Engineer: The target is the peptidase C80 domain-containing protein from Woeseia oceani.

Target sequence: MPTMYFDPFGLEPTFNYFPRNEQIYHNSQRIPDPPAGVISVAGHGNENLMVRRFSQYLDARRLADLIRNLEEFNDAKKVTLLSCNVGRGEESLAQRLADELGIPVEGPNKFIIIDSNVDITIADPLPSSVNPENEFDLSNTLPDPKNLGEFVEYQPR

Starting minibinder: MSEKLAKQLIALIEEIIEDPSDATFSRNEHEARKLIKAQTPDPEERDQITAMLDAILDTIELARLAQ

The two are predicted to dock like this:
């Protein structure tokens, strides 16, 4: 029986690795707390890795080390990655992280757009709407309605 | 900021300095943010304390990357 808990003060993603000077950082800080049993990690990424705020690469093993060190991991049922393309394919970061942690991991199979209303859309961006000053900051980018995606949940193998 | 919260935040930051692992940094940052929200009901004060935490942690992280 699913139960959702909202902390009225909010804690944002469990880890938020977007650079603090990017609008997407500020938008993601307003995402409601993950439900009990869910650990969430936000940040820039691709199919193979995520990046910490100052360009440190996080492959599945390193990301798993960070997550396992949390008190919240003791009761964790799932990890949600709020990062572009990390759920794209059977050998994606999300699948590899599930294998490392032994619990399900979900992540987008396309880009993640987090706008100023805290609306999350998984899609390829419309090219004309990409921020020319920082193509990775998808805070004000429009989704291509012909190329929508979704979160994909991977089970440990 | 209360004396209790200040002592707790200092201890978390000192642990980060003493153990330079990424895991300790991330865990203690998360714990610090939880403590600030739990013990600082005034949103303006909470924002001020969070900004101080951010500056300290960014300084530590950038210093590690420089060396």
């Amino acid at each position: 029986m699913p139960t959702m808990y909202f902390d009225p003060f909010g804690l944002e993603p469990t880890f938020n690795y977007f650079p603090r000077n990017e609008q997407i950082y500020h938008n993601s800080q307003r995402i409601p707390d993950p439900p009990a049993g869910v650990i969430s990690v936000a940040g820039h990424g691709n199919e193979n890795l995520m990046v910490r705020r100052f360009s440190q690469y996080l492959d599945a093993r390193r990301l798993a080390d960070l997550i396992r060190n949390l008190e919240e991991f003791n009761d964790a049922k799932k990890v949600t990655l709020l990062s572009c393309n990390v759920g794209r394919g059977e050998e994606s970061l999300a699948q590899r992280l599930a294998d490392e942690l032994g619990i399900p991991v979900e992540g987008p199979n396309k880009f993640i757009i987090i706008d100023s209303n805290v609306d999350i859309t998984i899609a390829d961006p419309l090219p004309s709407s990409v921020n020319p000053e920082n193509e990775f900051d998808l805070s004000n980018t429009l989704p291509d309605p012909k190329n929508l995606g979704e979160f994909v949940e991977y089970q440990p193998r | 900021m209360s004396e209790k919260l200040a002592k707790q935040l200092i201890a978390l930051i000192e642990e980060i300095i003493e153990d330079p692992s990424d895991a300790t940094f991330s865990r203690n940052e998360h714990e610090a943010r939880k403590l600030i929200k739990a013990q600082t009901p005034d949103p303006e004060e909470r924002d001020q304390i969070t900004a101080m935490l951010d500056a300290i942690l960014d300084t530590i992280e950038l210093a590690r990357l420089a060396q």

Analyst: Every structure and outcome here is a computed prediction, and none is confirmed by experiment.

Engineer: The first round is p.Phe25Leu, in the binder's second helix. What happens?

Analyst: The design is predicted to bind better and becomes the baseline. Phe25 only grazes the target's Arg52 and Arg53, whereas leucine settles against Arg52. The smaller side chain may let the helix sit more comfortably. Elsewhere, binder Glu61 gains a salt bridge to target Arg20 and binder Arg33 a hydrogen bond to target Tyr25, although binder Ala23 loses touch with target Asn69.

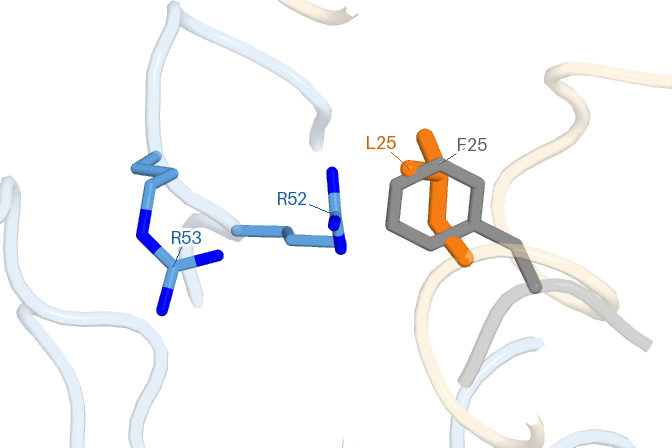
Binder p.Phe25Leu is shown beside target Arg52 and Arg53, with the old side chain gray, the new one orange and target residues blue. The close-ups each come from a single predicted structure, whose polar contacts are dashed; only those that persist from model to model count as bonds in the text.

Engineer: What about p.Asp22Leu + p.Asp58Glu, in helices 2 and 3?

Analyst: Predicted affinity increases, and both substitutions carry forward. Position 22 trades a salt bridge with target Arg52 for packing against that arginine and target Leu66. Glu58 keeps the aspartate's packing and salt bridge with target Arg20 and also reaches target Phe54. Added nonpolar contact could explain the gain, but neither substitution is tested alone here.

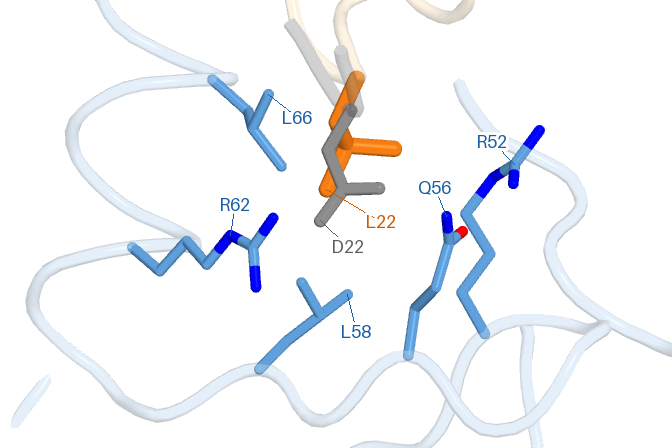
Binder p.Asp22Leu is shown with target Arg52, Gln56, Leu58, Arg62 and Leu66.

Engineer: How does p.Ser26Asp fare, in helix 2?

Analyst: It is more likely to bind, by the model, and this is the new baseline. Serine rests against target Phe15 and Tyr17 and hydrogen-bonds to the tyrosine. Aspartate preserves all of that and adds a salt bridge to target Arg52. It probably suits the site because it brings negative charge while remaining short.

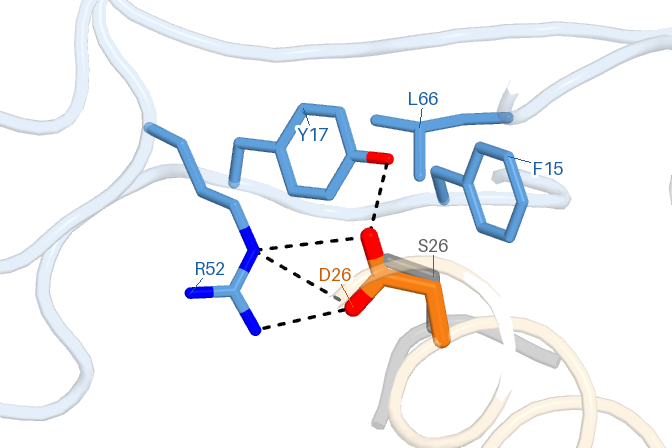
Target Phe15, Tyr17, Arg52 and Leu66 surround binder p.Ser26Asp.

Engineer: And p.Thr40Val, in the loop after that helix?

Analyst: Predicted affinity is about the same, so the baseline stays. Neither residue makes a lasting contact with the target. The hydrogen bond from binder Asp54 to target Tyr25 disappears at no evident cost.

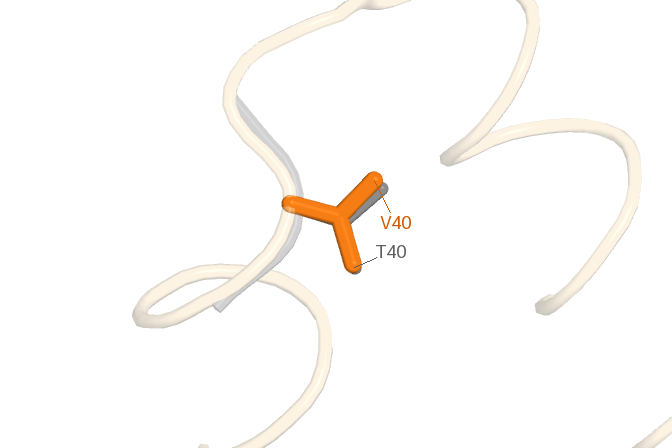
Binder p.Thr40Val is shown with no target residue near enough to draw.

Engineer: What does p.Asp54Asn do in helix 3?

Analyst: It is predicted to bind about as well, and Asp54 is retained. Asparagine still lies against target Arg20 but drops the hydrogen bond to target Tyr25. Binder Glu29 picks up a salt bridge with that arginine, which may make up for the missing charge.

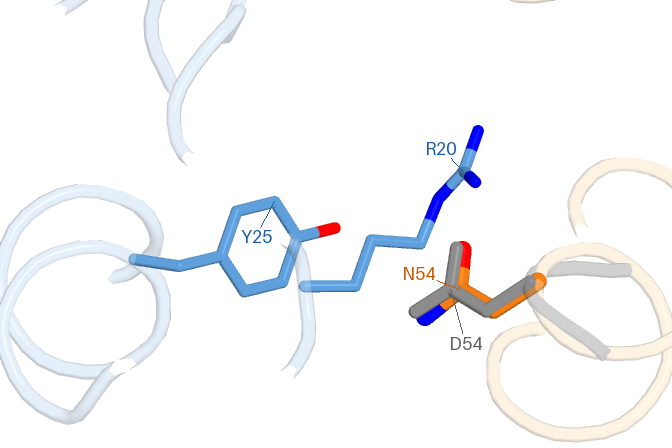
Binder p.Asp54Asn appears beside target Arg20 and Tyr25.

Engineer: Back in the loop, what comes of p.Pro41Ala?

Analyst: By the model, binding is about as likely as before, and the baseline holds. Neither proline nor alanine engages the target steadily, and the other contacts are undisturbed, so the interface seems not to need proline's rigidity here.

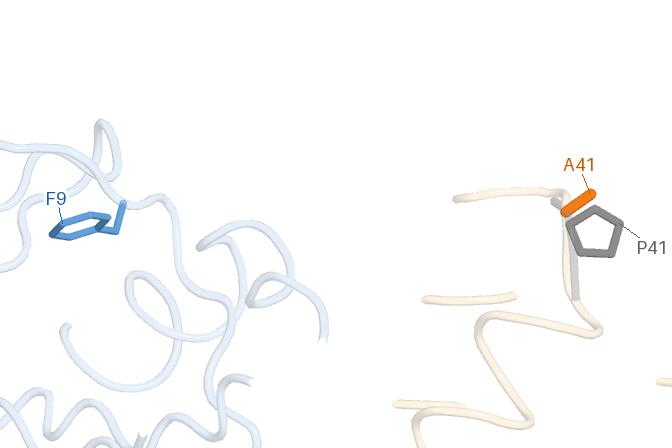
Binder p.Pro41Ala is drawn with target Phe9.

Engineer: What happens with p.Asp26Glu?

Analyst: Predicted affinity decreases sharply, so Asp26 stays. Glutamate keeps the salt bridge to target Arg52 and the packing with target Phe15 and Tyr17, and even reaches target Leu66, but the hydrogen bond to Tyr17 is gone. Binder Arg33 and Asp54 also lose their hydrogen bonds to target Tyr25. Both serine and aspartate bond to Tyr17, which suggests that the extra methylene carries the polar group out of position. The same charge is not enough.

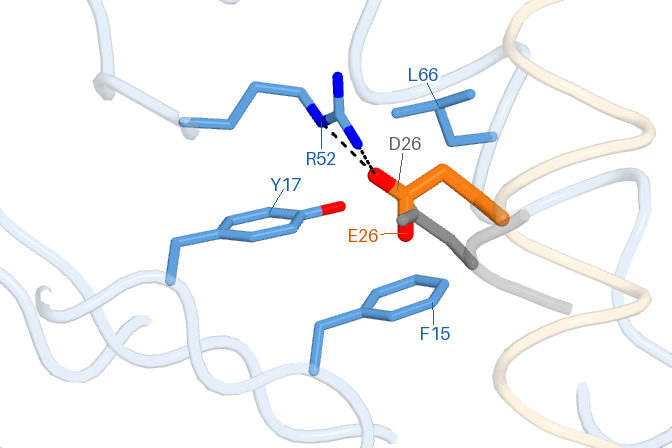
Binder p.Asp26Glu is shown among target Phe15, Tyr17, Arg52 and Leu66.

Engineer: How about p.Ala23Lys + p.Leu62Val, in helices 2 and 3?

Analyst: The pair leaves predicted affinity essentially unchanged and is not adopted. Lys23 retains alanine's backbone hydrogen bond to target Asn69, which needs no particular side chain, and adds contact with target Asp65 and Leu66. Val62 meets target Phe54 as leucine does. Each substitution may be neutral, or their effects may cancel.

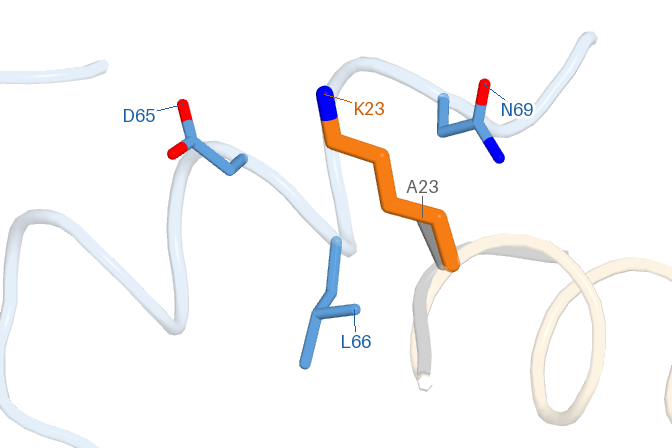
Target Asp65, Leu66 and Asn69 are drawn around binder p.Ala23Lys.

Engineer: What is the result of p.Glu61Lys, in helix 3?

Analyst: The design is predicted to bind far worse, and Glu61 remains. Glutamate forms salt bridges with the target's Arg20, Arg52 and Arg53 while leaning on its Phe54. Lysine loses those bridges and only brushes the ring. Placing a positive charge by an arginine cluster probably adds repulsion to the lost attraction.

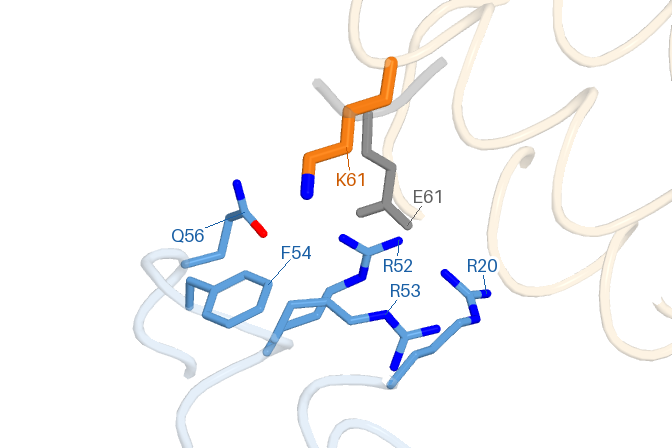
Binder p.Glu61Lys is shown with target Arg20, Arg52, Arg53, Phe54 and Gln56.

Engineer: And p.Leu22Ala?

Analyst: That is less likely to bind, by the model, so leucine stays. In the baseline, Leu22 nestles against target Arg52, Gln56 and Arg62, while alanine reaches only Arg52. Those polar residues have hydrocarbon stems that a leucine can cover, and a methyl group is probably too small to do so.

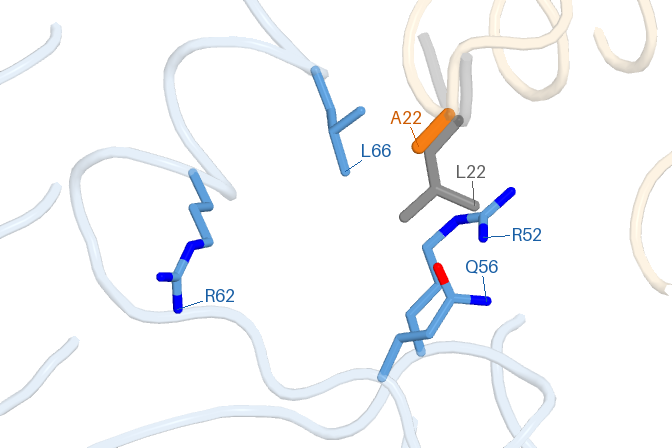
Binder p.Leu22Ala appears with target Arg52, Gln56, Arg62 and Leu66.

Engineer: What follows from p.Glu31Asn, in helix 2?

Analyst: Predicted affinity holds about level, and the baseline is kept. Glu31 sits near the similarly charged target Glu72, whereas asparagine has no stable target contact. Removing a like-charge pairing can help in principle, but this one appears to cost little.

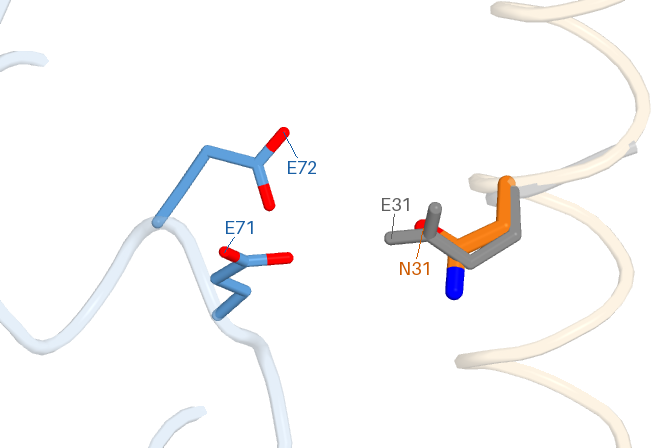
Binder p.Glu31Asn is drawn beside target Glu71 and Glu72.

Engineer: How does p.Leu22Lys compare with the baseline?

Analyst: It is much less likely to bind, by the model, and is set aside. Lysine still lies along target Arg52 and Gln56 but loses leucine's contact with target Arg62, and the backbone hydrogen bond from binder Ala23 to target Asn69 goes too. The drop exceeds alanine's, which suggests that positive charge among these arginines costs more than lost packing alone.

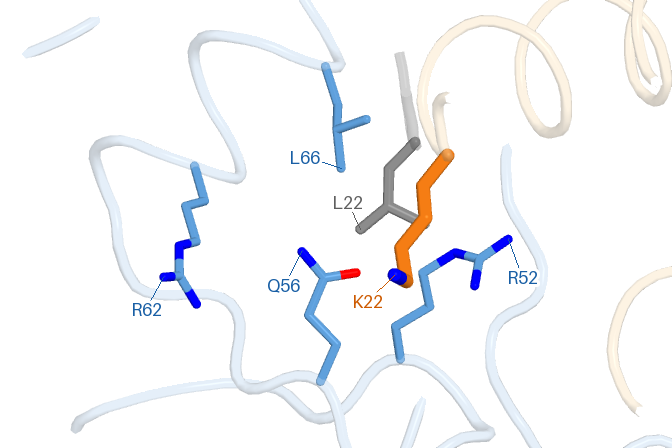
Target Arg52, Gln56, Arg62 and Leu66 are shown around binder p.Leu22Lys.

Engineer: What about p.Glu31Arg + p.Glu61Ala?

Analyst: Predicted affinity decreases, and neither carries forward. Arg31 replaces the like-charge pairing at target Glu72 with a salt bridge to target Glu71. Ala61 still touches target Phe54 but cannot bridge to target Arg20, Arg52 or Arg53. Given the lysine result at position 61, that loss is the likelier cause, though this round cannot separate the substitutions.

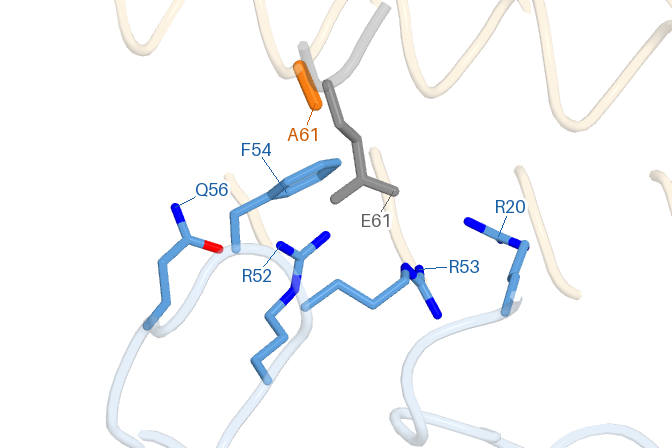
Binder p.Glu61Ala is shown with target Arg20, Arg52, Arg53, Phe54 and Gln56.

Engineer: What does p.Glu61Phe give?

Analyst: A large decrease in predicted affinity, so the baseline stands. The ring packs against target Phe54 and Gln56, but glutamate's salt bridges vanish, as does the one from binder Glu58 to target Arg20. Binder Glu29 and Asp54 gain bridges to the arginine cluster without rescuing the design. Nonpolar bulk seems a poor replacement for negative charge here.

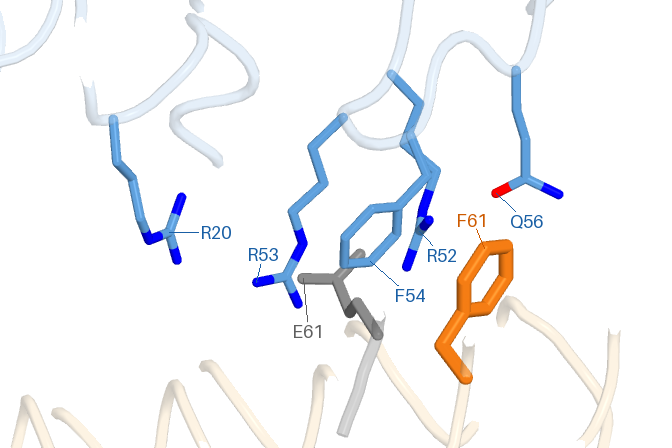
Binder p.Glu61Phe appears among target Arg20, Arg52, Arg53, Phe54 and Gln56.

Engineer: And p.Arg46Pro, early in helix 3?

Analyst: This variant is predicted to bind worse and is dropped. Neither residue has a persistent target contact. Elsewhere, binder Arg27 comes away from target Asn69 while binder Glu29 gains salt bridges, so the contacts offer no clear explanation. Proline lacks the backbone hydrogen used in helical bonding and may disturb the helix.

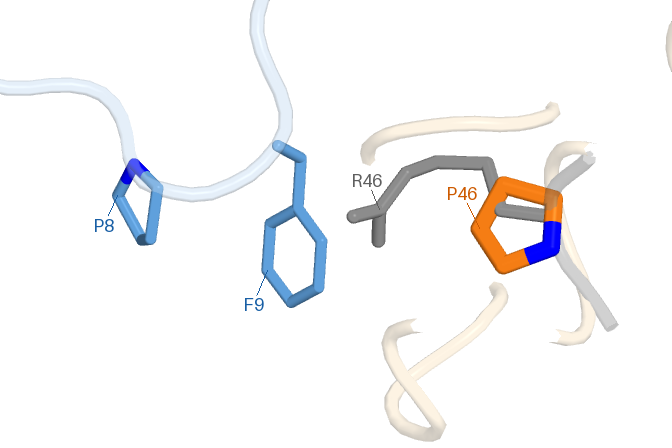
Binder p.Arg46Pro is drawn with target Pro8 and Phe9.

Engineer: A turn further along, how does p.Thr50Ser do?

Analyst: It is about equally likely to bind, by the model, and Thr50 stays. Neither side chain holds a contact with the target, so threonine's extra methyl seems to matter little. Binder Asp54 gains packing against target Tyr25 with no apparent benefit.

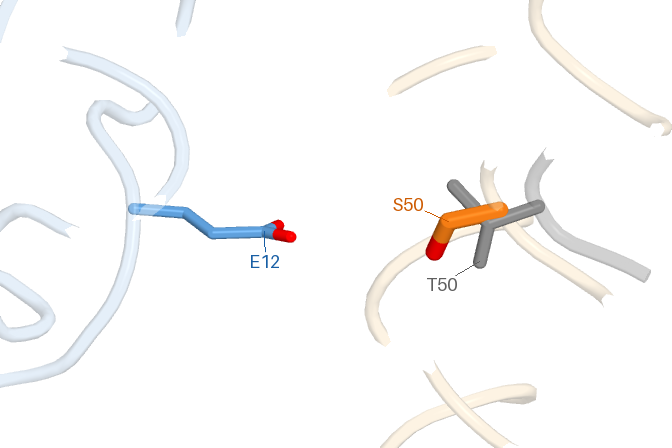
Binder p.Thr50Ser is shown with target Glu12.

Engineer: What happens with p.Glu58Met?

Analyst: Binding becomes less likely, by the model, so glutamate is kept. Glu58 pairs with target Arg20 and rests on target Phe54. Methionine forms no salt bridge and only skims the ring, and binder Glu61 loses its own bridge to Arg20. Aspartate and glutamate at position 58 both pair with that arginine, suggesting that the site prefers an acid.

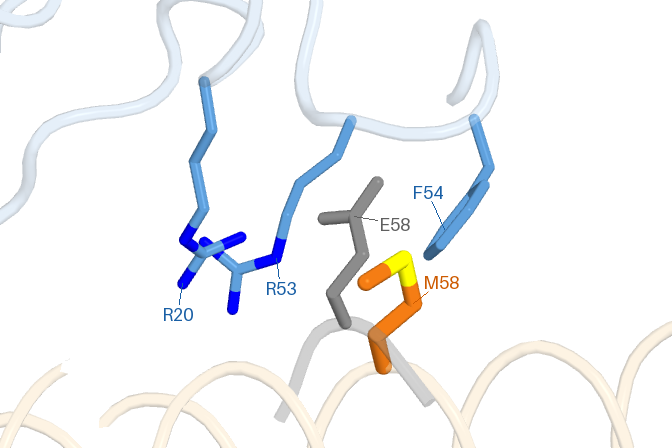
Target Arg20, Arg53 and Phe54 are drawn beside binder p.Glu58Met.

Engineer: And p.Leu25Lys?

Analyst: It is predicted to bind worse, leaving the baseline in place. Leu25 by now makes only glancing contact with target Arg52. Lysine packs against that residue, but brings its positive charge close to the target's Arg20, Arg52 and Arg53, and binder Glu61 loses its bridge to Arg53. Repulsion probably outweighs the added contact.

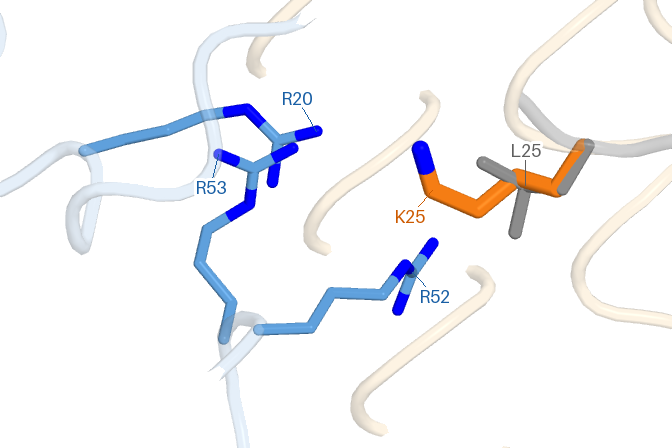
Binder p.Leu25Lys is shown with target Arg20, Arg52 and Arg53.

Engineer: Which design is best overall?

Analyst: The one carrying p.Asp22Leu + p.Phe25Leu + p.Ser26Asp + p.Asp58Glu. It is predicted to bind far better than the start, and its interface is modelled with confidence.

Final sequence: MSEKLAKQLIALIEEIIEDPSLATLDRNEHEARKLIKAQTPDPEERDQITAMLDAILETIELARLAQ

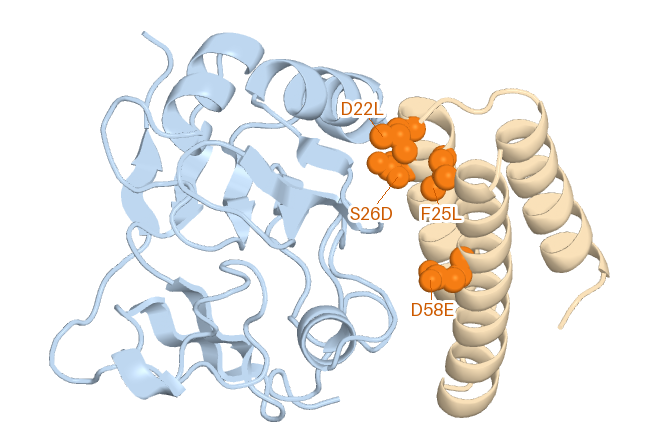
The whole final complex is shown with the target pale blue, the binder pale orange and the side chains that differ from the start as orange spheres.

Engineer: What does this target want from a binder?

Analyst: The predictions favor well-placed acids facing the target's Arg20, Arg52 and Arg53. On the binder, that means glutamate at 61 to bridge the cluster, an acid at 58 to pair with Arg20, and aspartate at 26, which reaches Arg52 while hydrogen-bonding to target Tyr17. They also favor leucine at 22, to cover the stems of target Arg52, Gln56 and Arg62, and leucine over phenylalanine at 25.

Around that core, binder Leu62 and Leu65 lie against target Phe54, binder His30 and Lys34 engage target Glu72, and binder Arg33 and Lys37 pair with target Glu12, though no round isolates their contributions. The substitutions tried alone at binder positions 31, 40, 41, 50 and 54 make little predicted difference.

The predictions argue against lysine at binder positions 22, 25 or 61, against trading the acids at 58 or 61 for nonpolar residues, and against lengthening Asp26, shrinking Leu22 to alanine or putting proline at 46.